The binder covers a patch of an archaeal helix-turn-helix type 11 domain-containing protein where a helix lies beside a strand, mixing nonpolar and charged side chains.

Target sequence: MIITMFYNMNNHDKKIIEFVKSKKVVTSSEVAKYLKISWNTADKYLLELAFEGKLERIKKEKVNLWVMK

Starting design, a 94-residue helical minibinder: SDEELVKKLIKEAEEFSKKFIKNFMKIAKEDKENSKIQMKLFLKSLKRRFKQKIKELKKMIDDEDLIKEFSDALERIFEKEKKKAYKFVEKLNQ

Structure prediction before any mutation:
């Protein structure tokens, strides 16, 4: 509980991880649509998860693909 | 003890920050044109997590000297990572 305080409690993070596990590969746009949020907010959440090492970003031209790490 | 908890949390913060910046650097290297925006998010995200950790520690202990020790340690870690991040992004954009 308190001892693991770098653990992120964000509900969006949990939903994103479940979505990526189910779909295997997602775009920022797909996450935005799934959560009913802006593309910028979805991309921010995905980047933060990648900084944490929970997702990997694969950049293809102008599209970010996100997979479980 | 409270001292042992604080020492453990500082060690965890160091380990978390090393992983956090390593992943940021990989991501920024792969997308140089957005590296400054990604660095801004990286630093904001790290600072937010440190502030939350301090808030949680304040709920657990009453020792203001230990809370200050923890806060000071996290500030030093943050400034070290910030310096590394700026230097890395500057190099990427040369």
């Amino acid at each position: 509980m308190i001892i693991t305080m770098f653990y992120n409690m964000n509900n969006h993070d949990k939903k994103i991880i479940e979505f990526v596990k189910s779909k295997k590969v997602v775009t920022s746009s797909e996450v935005a649509k799934y959560l009913k949020i802006s593309w910028n907010t979805a991309d921010k959440y995905l980047l933060e998860l990648a900084f944490e090492g929970k997702l990997e970003r694969i950049k293809k031209e102008k599209v970010n693909l996100w997979v479980m790490k | 003890s409270d001292e042992e908890l604080v020492k453990k949390l500082i060690k965890e913060a160091e380990e978390f920050s090393k992983k956090f910046i390593k992943n940021f650097m990989k991501i920024a290297k792969e997308d140089k044109e957005n590296s400054k925006i990604q660095m801004k998010l990286f630093l904001k995200s790290l600072k937010r997590r440190f502030k939350q950790k301090i808030k949680e520690l304040k709920k657990m202990i009453d020792d203001e000297d230990l809370i200050k020790e923890f806060s000071d340690a996290l500030e030093r870690i943050f400034e070290k990572e910030k310096k590394k991040a700026y230097k890395f992004v500057e190099k990427l954009n040369q």

The target helix presents L47, A50 and F51 among the charged K44, E48 and E52, and the strand adds E56, R57 and K59. The starting binder also reaches M5 and F6, near the target's N terminus. All structures and binding effects here are computed, and confirming them would take experiments. Each trial makes several swaps in the baseline, the best design so far.

## Trial 1: positions 42, 48, 49

The binder's swaps are F to Y at position 42, R to M at 48 and R to H at 49. The phenylalanine rests on target F51, and the arginines form salt bridges with target E48 and E52, respectively. The variant is predicted to bind far less avidly than the baseline. No reliable bound arrangement emerges. Losing two salt bridges and adding a hydroxyl at a nonpolar contact are plausible causes.

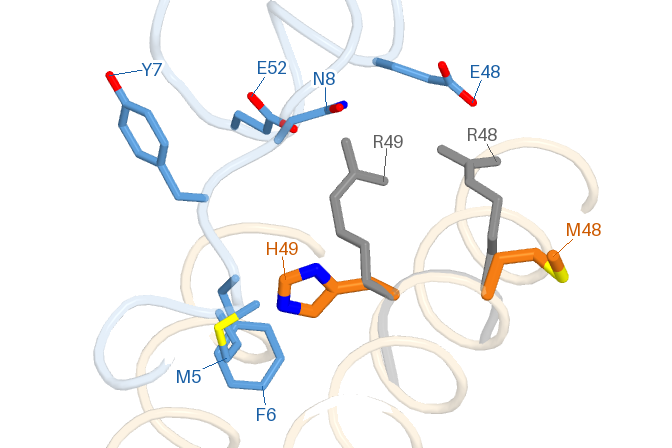
R to H at 49 and R to M at 48, overlaid on the baseline pose near target E48 and E52, with old side chains gray, new ones orange and target residues blue. The close-ups each come from a single predicted structure, whose polar contacts are dashed; the text follows the consensus of the predictions, so the two can differ.

## Trial 2: positions 20, 30, 53

Next come F to L at position 20, E to Y at 30 and K to M at 53. In order, the old residues contact target F51 and E52, graze R57 and K59, and lie against M5 and F6. Predicted binding is about as strong as the baseline's, so the swaps are dropped. Leucine keeps both partners, suggesting that position 20 needs no ring. Tyrosine stays peripheral, and methionine retains target F6.

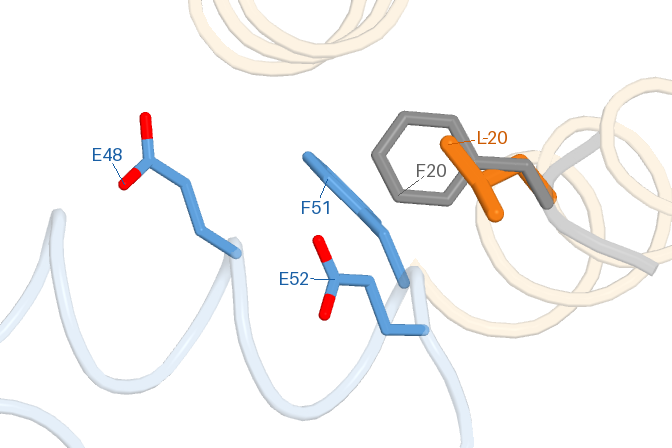
F to L at 20, beside target F51 and E52.

## Trial 3: positions 12, 28, 56

This trial combines E to A at position 12, A to V at 28 and E to I at 56. Binder E12 touches target F6, binder E56 touches target M5, and position 28 has no lasting partner. With these in place, the target is expected to be engaged worse than by the baseline. Isoleucine keeps target M5, but alanine hardly reaches F6, which loses binder F16 and F50 while gaining L9. This rearranged packing may contribute.

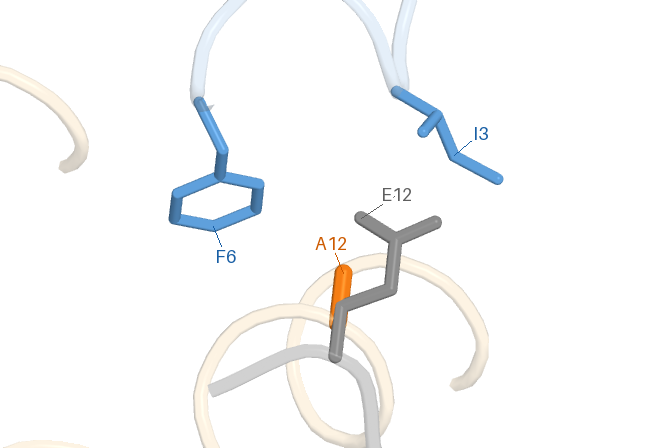
E to A at 12, near target I3 and F6.

## Trial 4: positions 24, 41

The swaps are F to L at position 24 and L to R at 41. Both old residues touch target F51, and the leucine also meets K44, L47 and E48. Modelled binding is far less avid than the baseline's. Binder L24 still reaches target F51. Arginine pairs with target D43 and keeps K44, but leaves L47, E48 and F51, and two hydrogen bonds vanish elsewhere. A salt bridge probably cannot repay that lost packing.

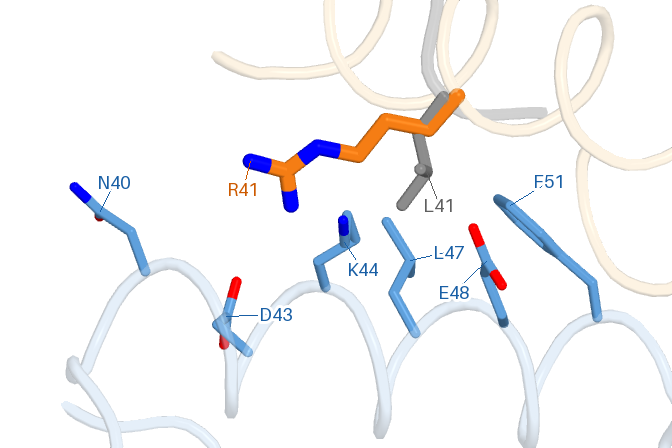
L to R at 41, among target D43, K44, L47 and F51.

## Trial 5: positions 20, 41, 45

Consider F to M at position 20, L to I at 41 and S to K at 45. The first two old residues adjoin target F51, while serine hydrogen-bonds to target E48. This binder is predicted to bind more strongly than the baseline, and replaces it. Methionine and isoleucine preserve the F51 contacts, and lysine lies along target E48 while forming a salt bridge with E52. A long, positive side chain plausibly suits this acidic pair, although no swap is tested alone.

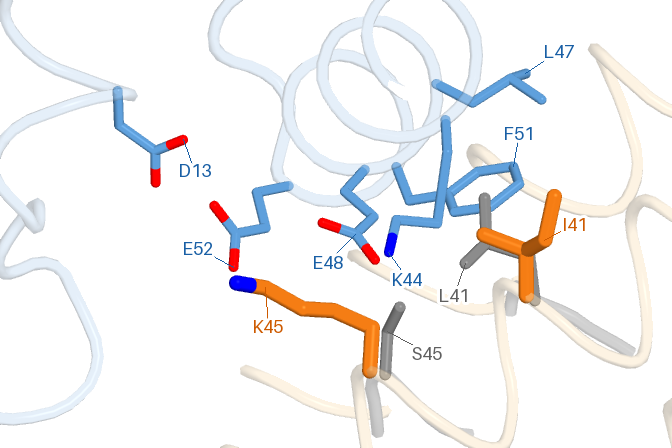
L to I at 41 and S to K at 45, facing target K44, E48, F51 and E52.

## Trial 6: positions 16, 38

Now take F to K at position 16 and Q to I at 38. The phenylalanine contacts target F6, Y7 and E52, while glutamine only brushes L47, F51 and R57. The target is predicted to be engaged better than by the baseline, so both swaps carry forward. Lysine hydrogen-bonds to the backbone of target E52, and isoleucine settles against F51. Either gain might outweigh the contacts lost with target F6.

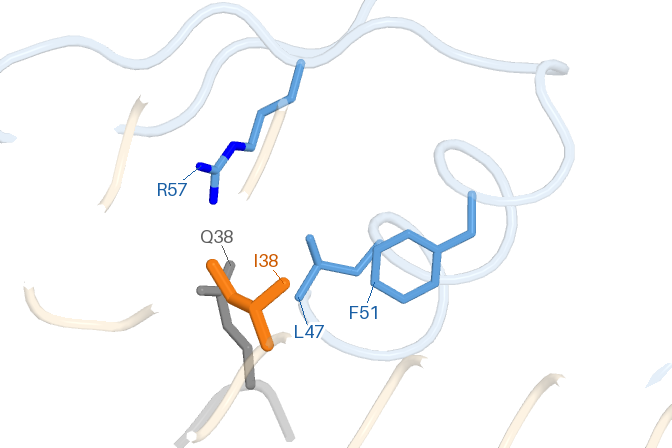
Q to I at 38, near target L47, F51 and R57.

## Trial 7: positions 9, 53

L to A at position 9 and K to A at 53 replace residues with no lasting target contact. The variant is expected to bind about as well as the baseline, which stays. Binder A53 meets target I3 and F6, and binder K16 and R49 pair with target E52. These extra contacts bring no evident benefit.

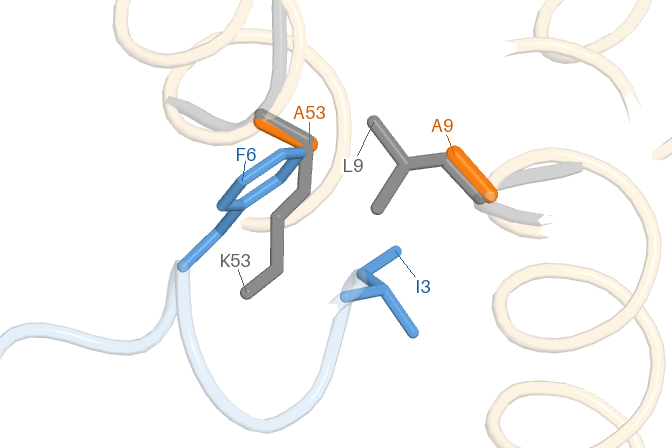
K to A at 53 and L to A at 9, with target I3 and F6 and the old binder overlaid on the new pose.

## Trial 8: positions 19, 31, 52

The swaps are K to N at position 19, D to Y at 31 and Q to W at 52. Lysine grazes target F51, and glutamine has no steady partner. Binder D31, in a loop, lies against target R57 and K59 and forms a salt bridge with R57. Computed binding is weaker than the baseline's. Tyrosine touches R57 and hydrogen-bonds to target N64, while tryptophan meets target N8. Removing a negative charge beside the basic strand may be the cost, even though binder E30 now pairs with target R57.

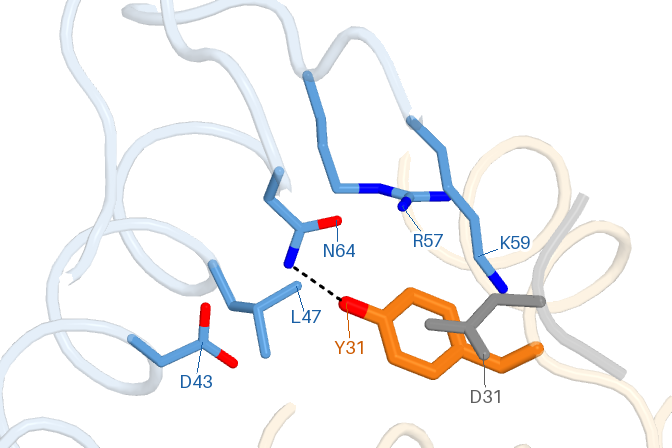
D to Y at 31, beside target R57, K59 and N64.

## Trial 9: positions 12, 19, 53

Here E to T at position 12 joins K to L at 19 and K to A at 53. Of the old residues, only binder K19 skims the target, at F51. Predicted engagement roughly matches the baseline, which is kept. Threonine and alanine both reach target F6, again suggesting that contact there adds little.

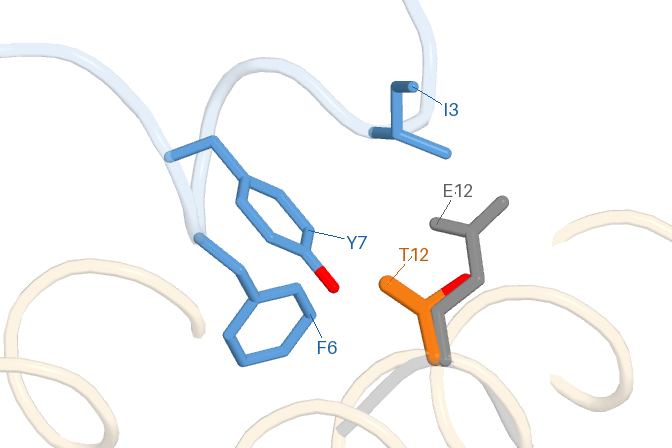
E to T at 12, near target F6 and Y7, with the old binder overlaid on the new pose.

## Trial 10: positions 5, 9, 64

L to F at position 5, L to A at 9 and E to P at 64 all fall outside the interface. The variant is expected to bind about as avidly as the baseline and is set aside. None of the new residues holds the target. Proline often disrupts helices, but seems tolerated here.

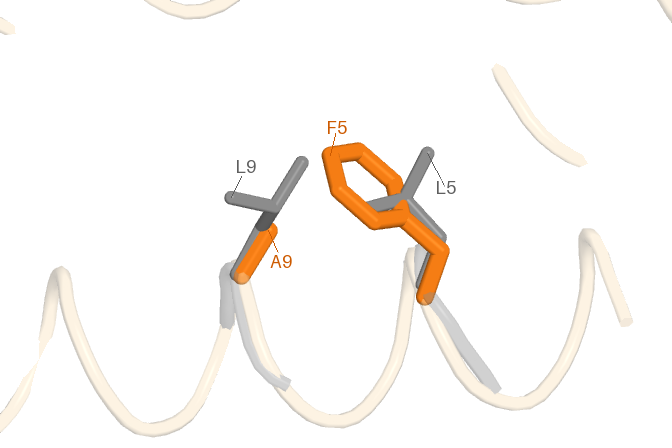
L to F at 5 and L to A at 9, with the old binder overlaid on the new pose.

## Trial 11: positions 12, 13, 37

Next are E to T at position 12, A to G at 13 and I to S at 37, none at a steady contact. Modelled binding is about as strong as before, and the baseline stands. The replacements also lack target partners, which probably explains the indifference.

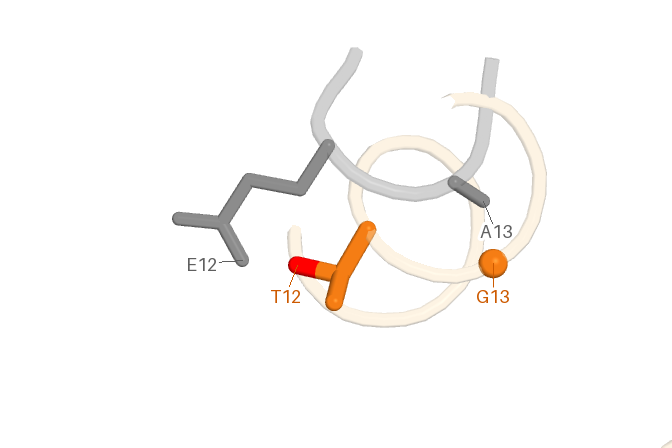
E to T at 12 and A to G at 13 on the binder.

## Trial 12: positions 13, 19, 75

This trial makes A to G at position 13, K to L at 19 and E to D at 75. Only the lysine brushes the target, at F51. Engagement is predicted to be similar, leaving the baseline in place. Leucine also just skims F51, apparently too distant to benefit from being nonpolar.

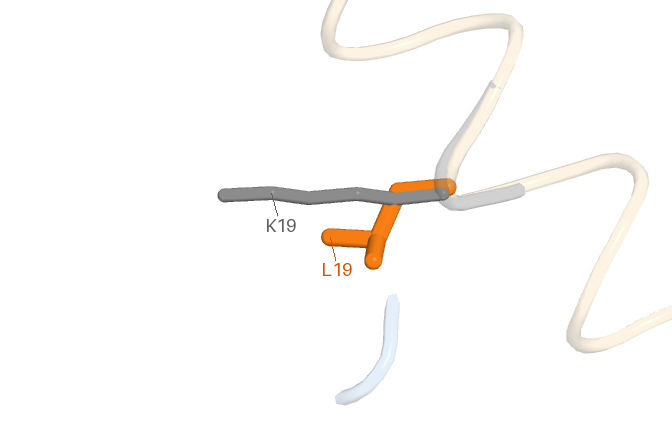
K to L at 19 on the binder.

## Trial 13: positions 42, 48

F to T at position 42 replaces a ring lying on target F51, and R to K at 48 replaces a salt-bridge partner of target E48. The variant is predicted to bind far less avidly than the baseline. Its placement is too uncertain to assign contacts. Threonine offers less nonpolar surface, and lysine keeps the charge but lacks arginine's reach and hydrogen-bonding geometry. Either could matter.

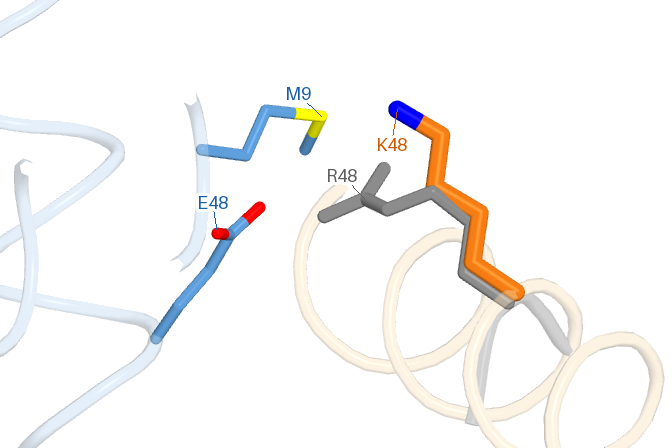
R to K at 48, overlaid on the baseline pose near target M9 and E48.

## Trial 14: positions 24, 27, 52

The swaps are F to L at position 24, I to V at 27 and Q to M at 52. Phenylalanine touches target F51, isoleucine spans L47, A50 and F51, and glutamine has no steady partner. This binder is computed to bind more weakly than the baseline. Leucine retains F51. Valine keeps a backbone hydrogen bond to target R57 but loses all three nonpolar contacts, so it may be too short.

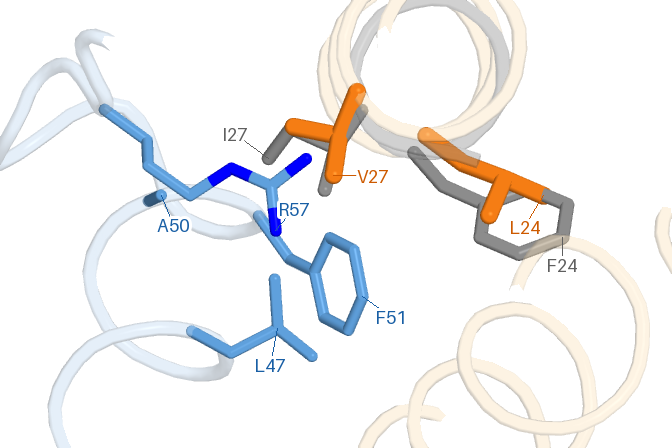
I to V at 27 and F to L at 24, facing target L47, A50, F51 and R57.

## Trial 15: positions 9, 13, 17

L to A at position 9, A to G at 13 and S to A at 17 alter first-helix residues without stable target contacts. The target is expected to be engaged about as well as by the baseline, which remains. The smaller residues also stay off the interface, so trimming them presumably costs little.

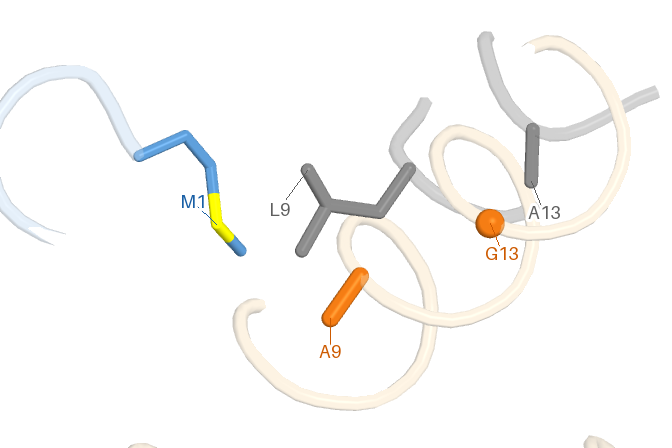
L to A at 9 and A to G at 13, with target M1.

## Trial 16: positions 53, 86

K to A at position 53 accompanies Y to E at 86, and neither old residue holds the target. Predicted binding is about as avid as the baseline's, so neither swap is kept. Alanine touches target F6, once more without apparent gain, and glutamate finds no partner.

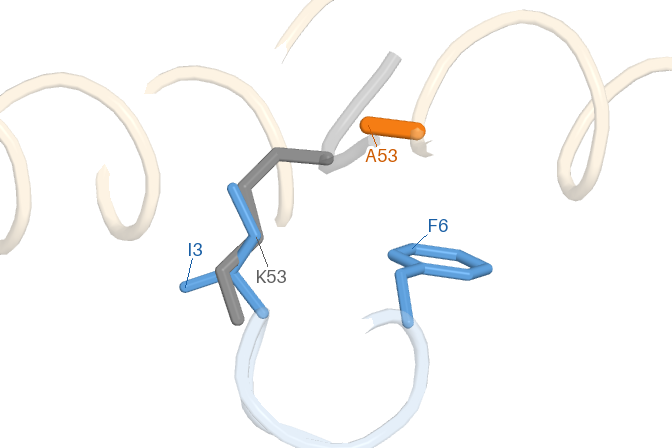
K to A at 53, near target I3 and F6.

## What the target wants

The best design by prediction comes from trial 6 and carries K16, M20, I38, I41 and K45.

Final sequence: SDEELVKKLIKEAEEKSKKMIKNFMKIAKEDKENSKIIMKIFLKKLKRRFKQKIKELKKMIDDEDLIKEFSDALERIFEKEKKKAYKFVEKLNQ

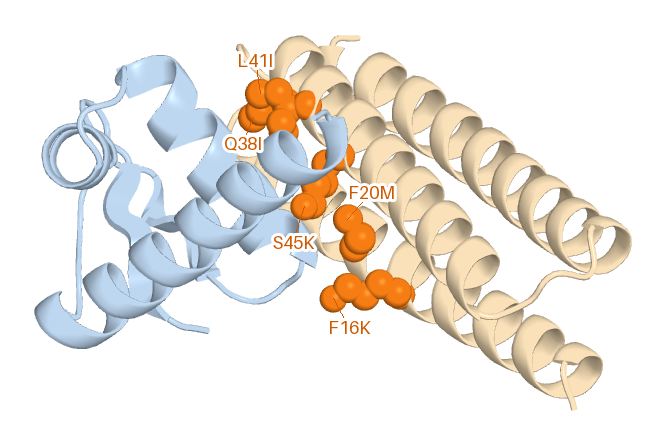
The final complex, with the target pale blue, the binder pale orange and side chains changed from the start as orange spheres.

The predictions favor a nonpolar cluster around target F51, supplied by binder M20, F24, I27, I38, I41 and F42. Complementary charges border it: positive binder K45 and R48 face target E52 and E48, and negative binder D31 faces target R57. Binder K16 and N23 add hydrogen bonds to the target backbone.

Swaps to avoid, though each is seen only in combination, are a charge at binder position 41, smaller side chains at 24 and 27, loss of the acid at 31, and replacement of F42 and R48. Once the central cluster is filled, extra contacts near the target's N terminus bring no clear predicted gain.